# Editing a nanobody against a Paenibacillus HAD hydrolase

The target was a HAD superfamily hydrolase (TIGR01509/TIGR01549 family) from Paenibacillus.

Target sequence: MTNPEMWDLIKQQYSLAPSVEEIIDYQLNAKIKHLQDIEIFPIRGIPELIDELKIRKIPIAVASSSPRRFIEEVLSKFIITHEFNCIVSGEEVPKGKPAPDVYIEAAKQLNVNPSKCIVLEDSRNGIAAAKAAGMRCIGYVNANSGNQDLSSADFIIQSIDEILTKDLISENGG

Starting nanobody, numbered sequentially rather than by an antibody scheme: EVQLVESGGGVVQPGGSLRLSCVASRINVKDYATAWYRQTPGNQRDWLATITISGRLNYADSVKGRFTVSRDNAKNTVYLQMNSLRPEDTALYYCRDSFKNYWGQGTLVTVSS

A model of the two together, with the target as the first chain:
Amino acid sequence: MTNPEMWDLIKQQYSLAPSVEEIIDYQLNAKIKHLQDIEIFPIRGIPELIDELKIRKIPIAVASSSPRRFIEEVLSKFIITHEFNCIVSGEEVPKGKPAPDVYIEAAKQLNVNPSKCIVLEDSRNGIAAAKAAGMRCIGYVNANSGNQDLSSADFIIQSIDEILTKDLISENGG
Amino acid sequence: EVQLVESGGGVVQPGGSLRLSCVASRINVKDYATAWYRQTPGNQRDWLATITISGRLNYADSVKGRFTVSRDNAKNTVYLQMNSLRPEDTALYYCRDSFKNYWGQGTLVTVSS
């Protein structure tokens, strides 16, 4: 049973007034409010990586399955919103991960060839999307993502700092 | 307890200048990104400018060319130099670092003839 079908059943049974779309929006608003009320920190090493990429004048983007509002709230919380050349939400493309759509759109907005792009991913579906887009993919072992099969990644790292210390973003390795 | 305290606000004529200070305690400003925001009554806080850990500067289009962020690590302070002030710059001004996302009380800037 899909999420909209489940909500239509509940609506009929309890004579609820809100539409399915209003219930889904309410759940998103609750997630955003929870994010605003807690102290969280960026993954260790991410701010330093962004700083180095900007120094090297390498274009960077966020390409995420999350709704745009949630992506923007996270980036704002960490004061990194304006570091990114573009933001692409899965809601804004025809097909979500593992389809390549979100990464192809990001490359288009960055005005770069997908074959020259490197993706940092922590999920099986995200790696599949990156590879389907023709991109190199670094798999990051993230405890918060559960047990993900990262084996399709071109490189697997345990810590974000490995990207720089192992020179994984070299254009020669592109 | 980590705190960022804004100061330097006041009343100024259009075309004038002010320098705001954001003084940090219990953290070093060199270790975190710092951003400036402002808020007018009834509106959300608007981002104005960021200084990154490495000292790179980002500005909102509305203030680019008029406002400058700088950092003095010895004084543990981030500054916002505001030039060519306009009545629409009247607002409560805040700083925030990437370590904490608390909003302080801010410092009021009023631009009026």
């Amino acid at each position: 049973m899909t999420n909209p079908e489940m909500w239509d059943l509940i609506k009929q049974q309890y004579s609820l007034a809100p539409s399915v779309e209003e219930i889904i929006d309410y759940q998103l608003n609750a997630k955003i409010k929870h994010l605003q009320d807690i102290e969280i920190f960026p993954i260790r090493g991410i701010p330093e990586l962004i700083d180095e990429l900007k120094i090297r004048k390498i274009p960077i983007a966020v390409a995420s399955s999350s709704p745009r509002r949630f992506i923007e709230e996270v980036l704002s919380k960490f004061i990194i919103t304006h570091e990114f050349n573009c933001i692409v939400s899965g809601e804004e493309v025809p097909k979500g991960k593992p389809a390549p759509d979100v990464y192809i759109e990001a490359a288009k907005q960055l005005n770069v060839n997908p074959s020259k792009c490197i993706v940092l991913e922590d999920s099986r579906n995200g790696i599949a999307a990156a590879k389907a887009a023709g991109m190199r993919c670094i798999g990051y072992v993230n405890a918060n993502s559960g047990n993900q099969d990262l084996s399709s990644a071109d490189f697997i790292i345990q810590s974000i700092d490995e990207i720089l210390t192992k020179d994984l973003i070299s254009e020669n390795g592109g | 307890e980590v705190q960022l305290v804004e100061s330097g606000g006041g009343v100024v004529q259009p075309g004038g200048s002010l320098r705001l200070s954001c003084v940090a305690s219990r953290i070093n400003v060199k270790d975190y990104a710092t951003a400036w925001y402002r808020q007018t009554p009834g509106n959300q806080r608007d981002w104005l400018a960021t200084i990154t850990i490495s000292g790179r500067l980002n500005y909102a289009d509305s203030v680019k060319g008029r406002f400058t962020v700088s950092r003095d690590n010895a004084k543990n302070t981030v500054y916002l130099q505001m030039n060519s002030l306009r009545p629409e710059d009247t607002a409560l001004y805040y700083c925030r670092d990437s370590f904490k996302n608390y909003w302080g009380q801010g410092t009021l800037v009023t631009v009026s003839s």

All structures and binding changes described here were computed from modelled interfaces, not measured.

## 1. A35V/R56I

The first candidate combined A35V in CDR1 with R56I in CDR2 and was predicted to weaken binding sharply. In the starting design, A35 rested against the target's I79, while R56 formed salt bridges with target D51 and E83 and lay against K54. The variant could not be placed reliably. Losing the charge pairing was a plausible cause, though the bulkier valine may have contributed. The starting design remained the baseline.

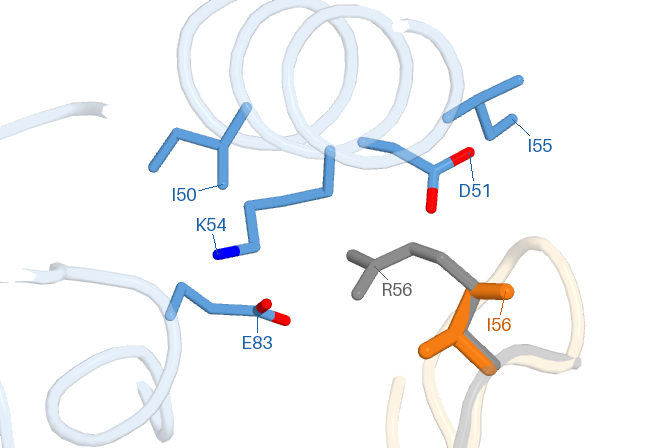
R56I, overlaid on the earlier pose, with the old side chain in gray, the new one in orange and target residues including D51, K54 and E83 in blue. In every panel, a dashed line is a polar contact in that particular model; a bond that most other predictions lack is treated as absent in the text.

## 2. D97R

D97R, in CDR3, was expected to enhance affinity greatly. The aspartate had only grazed the target's I79, whereas arginine formed a salt bridge with target E39, so the charge reversal probably suited this acidic neighbor. Elsewhere, the binder's T50 met target I79 and its S98 met target F78. Binder R96 traded a hydrogen bond to the target's K77 backbone for one to S76. This candidate became the baseline.

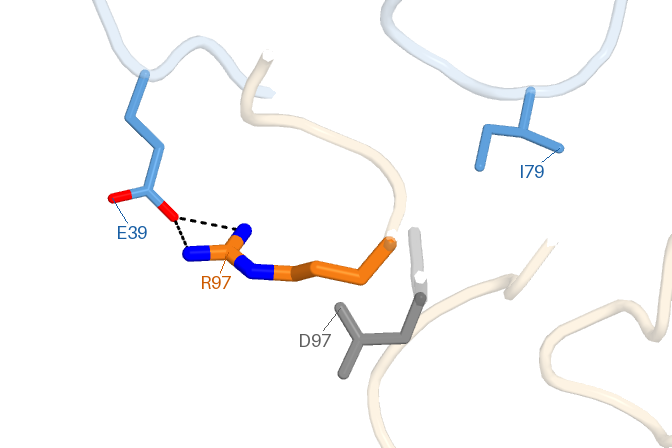
D97R with target residues E39 and I79.

## 3. R96L/F99L

The calculation strongly disfavored the CDR3 pair R96L/F99L. R96 had hydrogen-bonded to the target's S76 and leaned on I79. F99 had nestled against target F41, P42 and F78, its backbone bonding to those of I40 and K77. No dependable pose emerged. Leucine offers neither arginine's polar tip nor an aromatic ring, and either loss could have mattered.

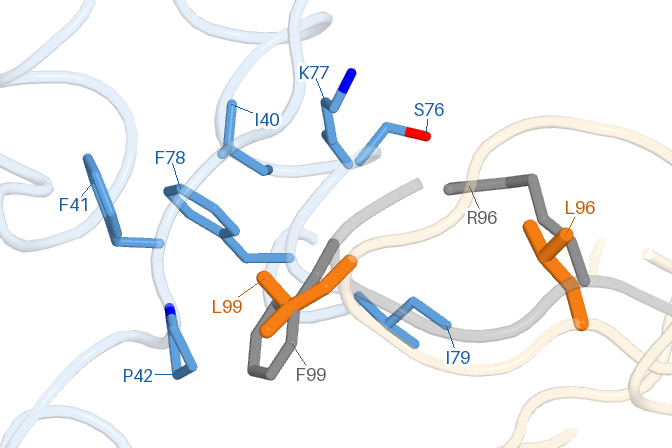
R96L and F99L with target residues including F41, P42, S76, F78 and I79.

## 4. T52I

With T52I in CDR2, the nanobody underperformed badly in silico. Threonine had made only glancing contact with the target's D51 and E83, and the variant had no convincing placement. A larger, wholly nonpolar side chain may have been a poor neighbor for those carboxylates.

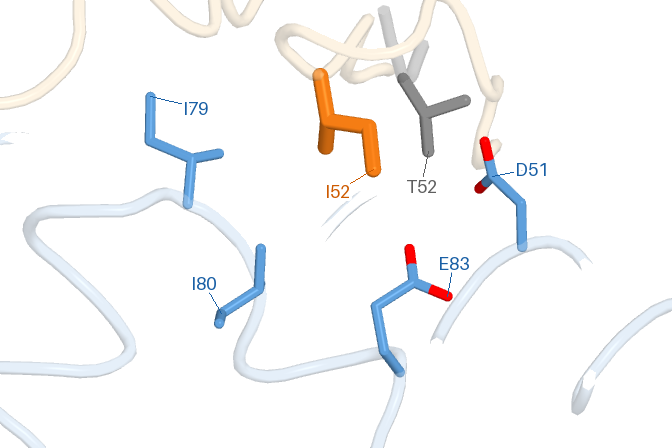
T52I with target residues D51, I79, I80 and E83.

## 5. T52H/N58S

The CDR2 edits T52H/N58S were predicted to strengthen binding. Histidine lay against the target's E83 and hydrogen-bonded to it, where threonine had hardly reached. Serine preserved the hydrogen bond that N58 had made to E83, while the binder's A33 eased away from target I79. The new histidine bond was a likely contributor, but the paired edits left the credit uncertain. Both joined D97R in the baseline.

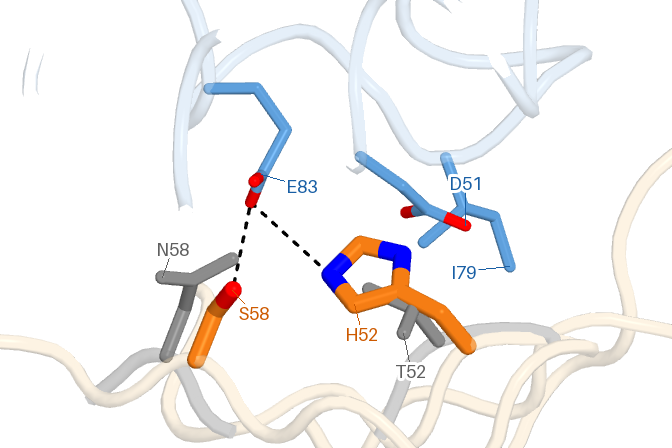
T52H and N58S with target residues D51, I79 and E83.

## 6. Y32S

Y32S, in CDR1, was expected to reduce affinity substantially. Tyrosine had merely brushed the target's E39, and serine made no lasting contact. The wider losses were in CDR3: the R97 salt bridge to target E39, the F99 backbone bond to target I40 and the N101 contact with target Q36. The tyrosine ring may therefore have helped hold that loop in position.

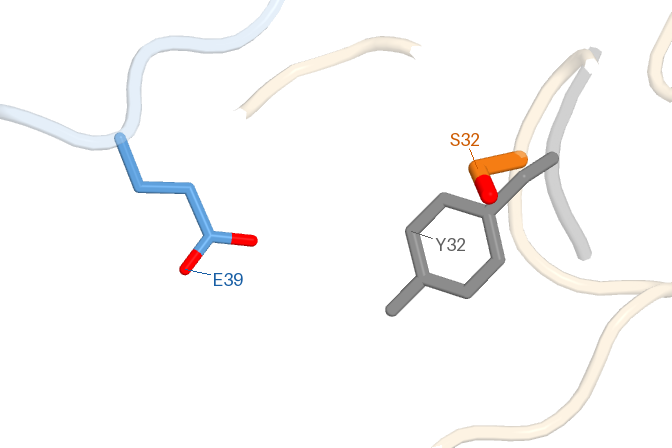
Y32S with target residue E39.

## 7. K100R

The CDR3 edit K100R left predicted binding about the same. Lysine and arginine both just skimmed the target's K77, so exchanging one positive side chain for another probably altered little. The baseline kept K100.

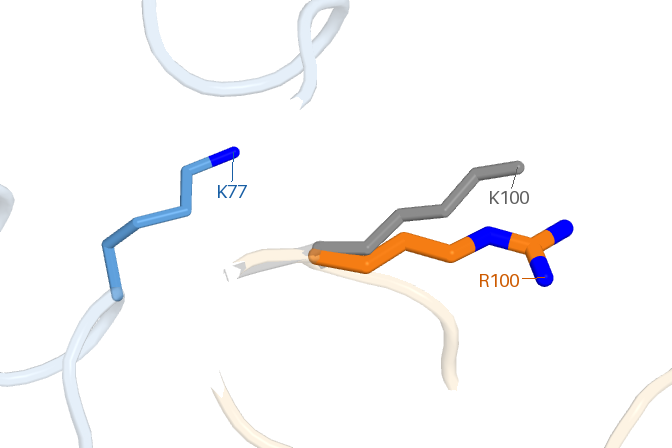
K100R with target residue K77.

## 8. F99W

Enlarging the CDR3 aromatic ring with F99W was disfavored by the calculation. Tryptophan retained the backbone bonds to the target's I40 and K77 and still sat against F41, P42 and F78. The contacts did not explain the decline, though phenylalanine may simply have fitted the space better.

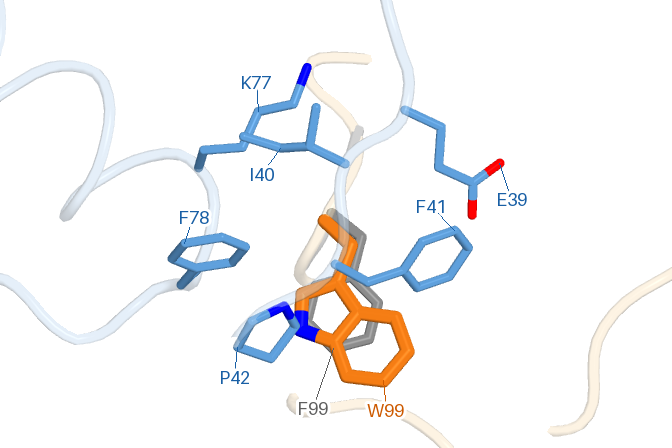
F99W with target residues including I40, F41, P42, K77 and F78.

## 9. R97L

A large drop in affinity was predicted for R97L in CDR3. Leucine gave up the salt bridge to the target's E39 and only grazed I79. The binder also lost F99's backbone bond to target I40 and N101's contacts with target K77. Binder K100 picked up a salt bridge to E39 without rescuing the result, suggesting that it mattered where the positive charge came from.

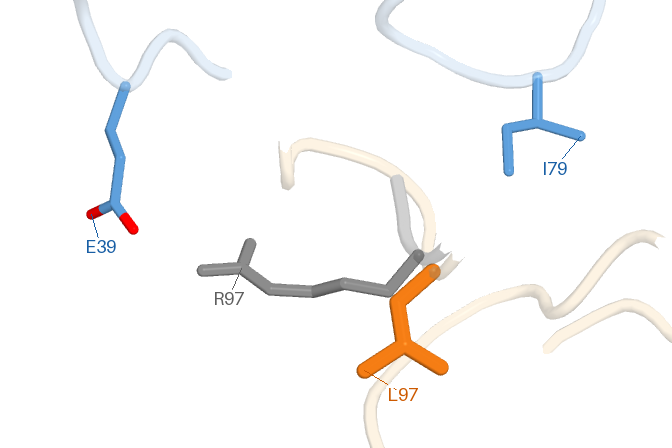
R97L with target residues E39 and I79.

## 10. S58L

S58L, in CDR2, underperformed the baseline by a wide margin in silico. Serine's hydrogen bond to the target's E83 gave way to leucine resting on target H82. That contact apparently could not make up for removing a polar partner from the acid.

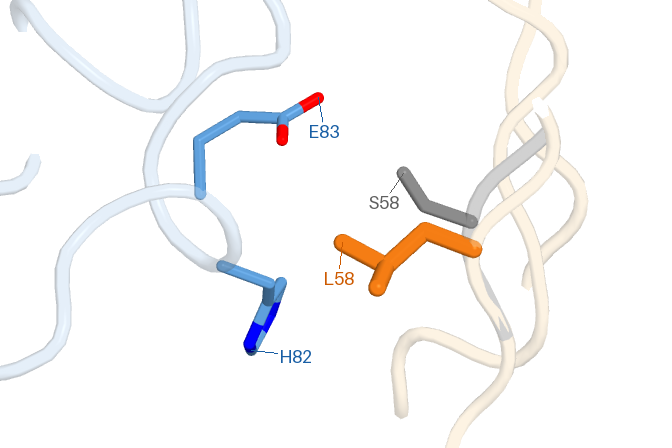
S58L with target residues H82 and E83.

## 11. A35S/F99Q

Together, A35S/F99Q in CDR1 and CDR3 were predicted to weaken binding severely. A35 had touched the target's I79, and F99 had occupied the patch formed by target F41, P42 and F78. The variant found no reliable pose. Both edits put polar groups where nonpolar surfaces had met, so either might have been responsible.

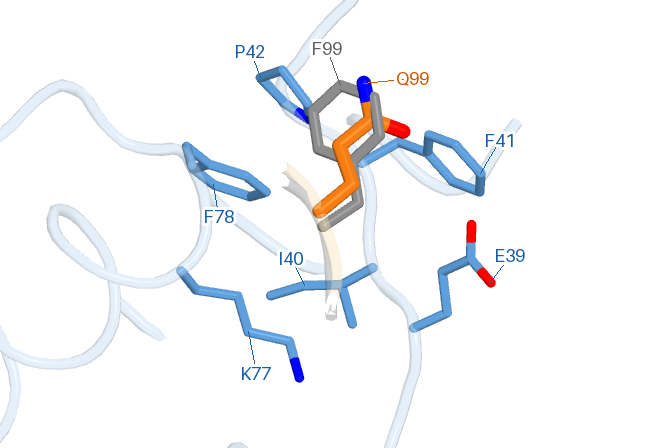
F99Q with target residues including F41, P42 and F78.

## 12. A33R/S58D

A33R/S58D, spanning CDR1 and CDR2, was heavily disfavored by the calculation. Where alanine had scarcely reached the target's I79, arginine contacted I79 and I80 and formed salt bridges with D51 and E83. Aspartate, however, replaced serine's hydrogen bond with a negative charge close to target E83. Repulsion may have outweighed the new bridges, but A33R was never assessed alone.

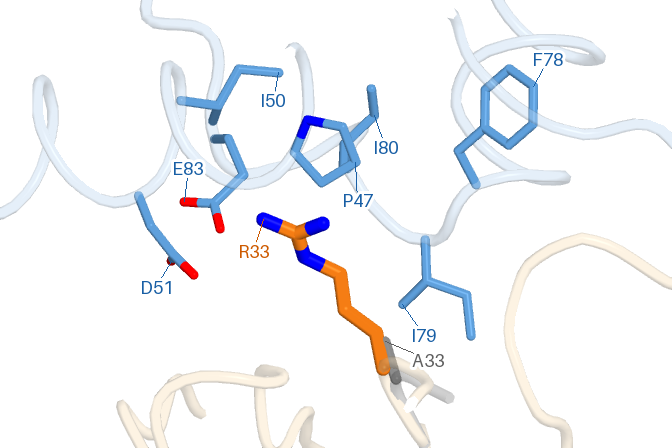
A33R with target residues including D51, I79, I80 and E83.

## 13. R56T/F99I

The candidate carrying R56T/F99I, in CDR2 and CDR3, was expected to reduce affinity markedly. Its position on the target was uncertain. Threonine lacks the charge that had paired R56 with the target's D51 and E83, and isoleucine lacks the flat ring that had met target F41, P42 and F78. The two effects could not be separated.

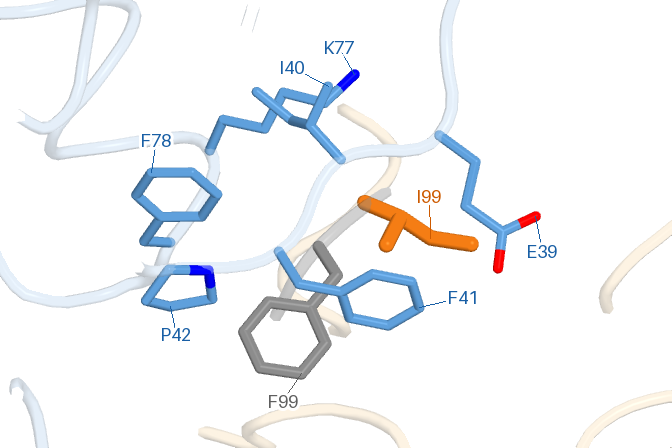
F99I with target residues including F41, P42 and F78.

## 14. R96P

In silico, the CDR3 edit R96P greatly underperformed. Proline lost arginine's hydrogen bonds to the target's S76 and kept only a faint contact with I79. The binder's N101 also lost its hydrogen bond to target K77. Both the missing bonds and proline's constraint on the backbone could have contributed.

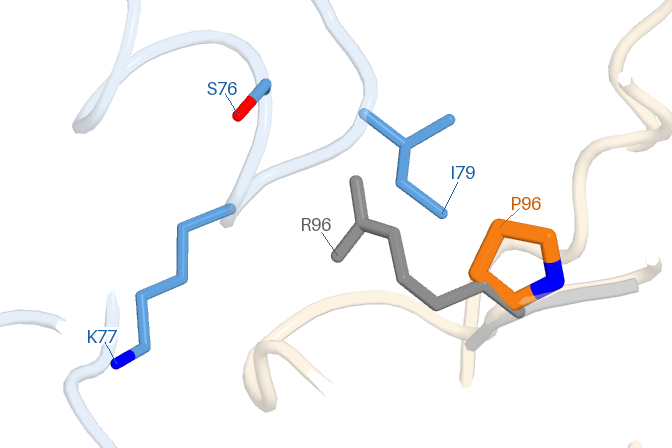
R96P with target residues S76, K77 and I79.

## 15. R56S/R97V

Much weaker binding was predicted for R56S/R97V, in CDR2 and CDR3. R56 had paired with the target's D51 and E83, and R97 with target E39. No trustworthy pose remained, consistent with removing positive partners from both acidic parts of the site.

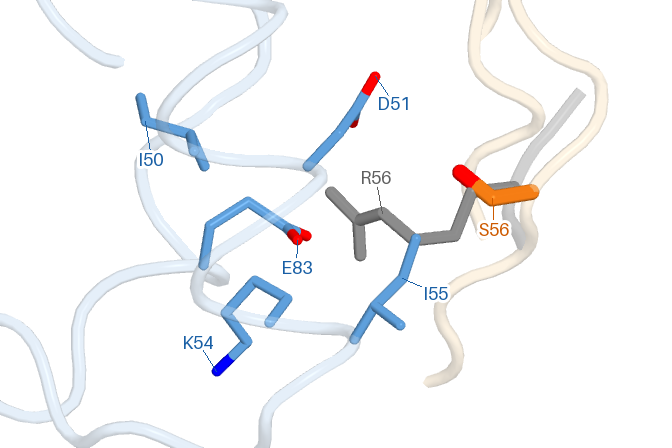
R56S, overlaid on the earlier pose, with target residues including D51, K54 and E83.

## 16. N101I

The calculation was essentially indifferent to N101I in CDR3. Isoleucine kept contact with the target's Q36 and K77 but lost asparagine's hydrogen bond to K77. Meanwhile, binder R96 gained a bond to the target's K77 backbone and binder K100 settled against target E39, perhaps compensating. The edit was not carried forward.

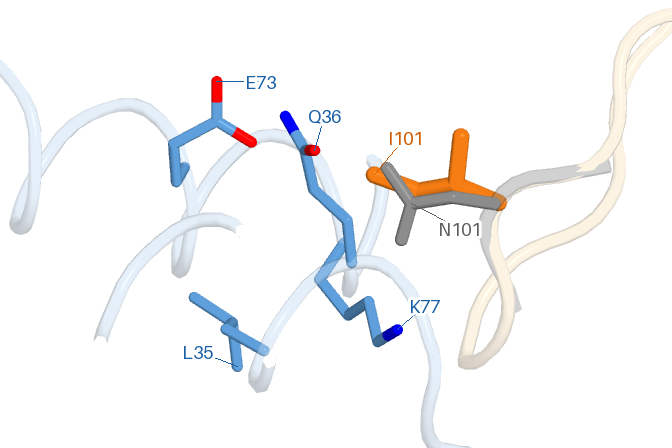
N101I with target residues L35, Q36, E73 and K77.

## 17. H52L

H52L, in CDR2, was expected to reduce affinity steeply. Histidine's hydrogen bond to the target's E83 disappeared, and leucine only brushed D51, I79 and E83. Binder S58 also lost its bond to that glutamate, although binder A33 regained contact with target I79. As with T52I, a nonpolar side chain seemed ill suited to this acidic patch.

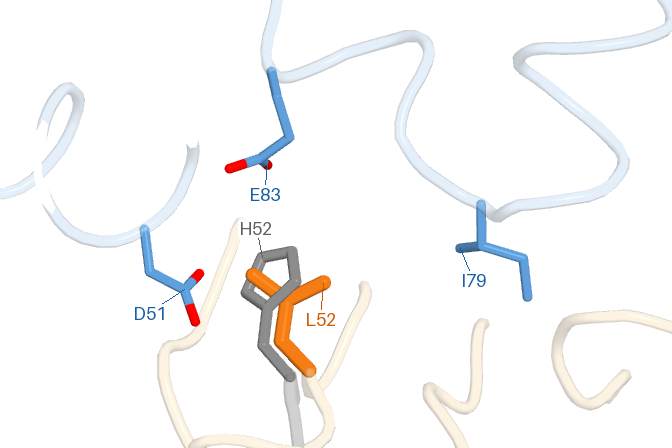
H52L with target residues D51, I79 and E83.

## What this target wants from a binder

The best design carried T52H/N58S/D97R and far outperformed the starting nanobody in silico, with moderate confidence in its predicted interface.

Final sequence: EVQLVESGGGVVQPGGSLRLSCVASRINVKDYATAWYRQTPGNQRDWLATIHISGRLSYADSVKGRFTVSRDNAKNTVYLQMNSLRPEDTALYYCRRSFKNYWGQGTLVTVSS

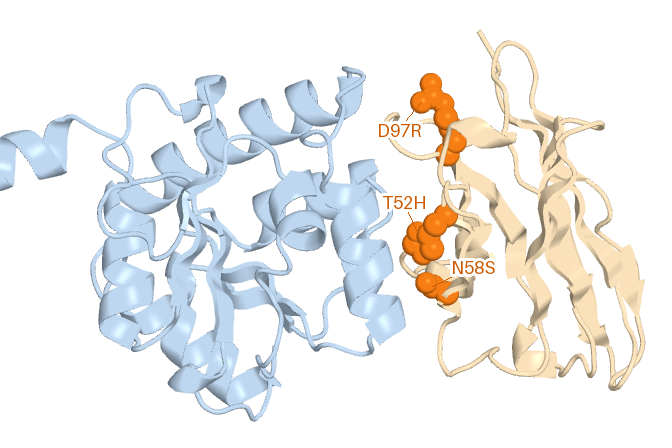
The final complex, with the target in pale blue, the binder in pale orange and the side chains changed by T52H/N58S/D97R as orange spheres.

The predictions favored positive or hydrogen-bonding partners for the target's acids. The clearest case was arginine at binder position 97, facing target E39. Around target D51 and E83, the favored binder offered histidine at 52, serines at 54 and 58, and arginine at 56. Support for these varied, since S54 was never edited and R56 was changed only alongside other residues.

For the target's nonpolar surface, the predictions favored phenylalanine at binder position 99, against target F41, P42 and F78. Small binder residues A35, T50 and S98 surrounded target I79, and framework W47 met target H82. The calculation also favored keeping the binder's R96, which bonded to target S76, and its Y32, a possible support for CDR3. Binder positions 100 and 101 each tolerated the one alternative tried.

The predictions argued against aliphatic side chains at binder positions 52, 58 and 97, proline at 96 and tryptophan at 99. With less certainty, because the edits came in pairs, they also argued against losing the charge at 56, removing the ring at 99 or placing an acid beside the target's E83.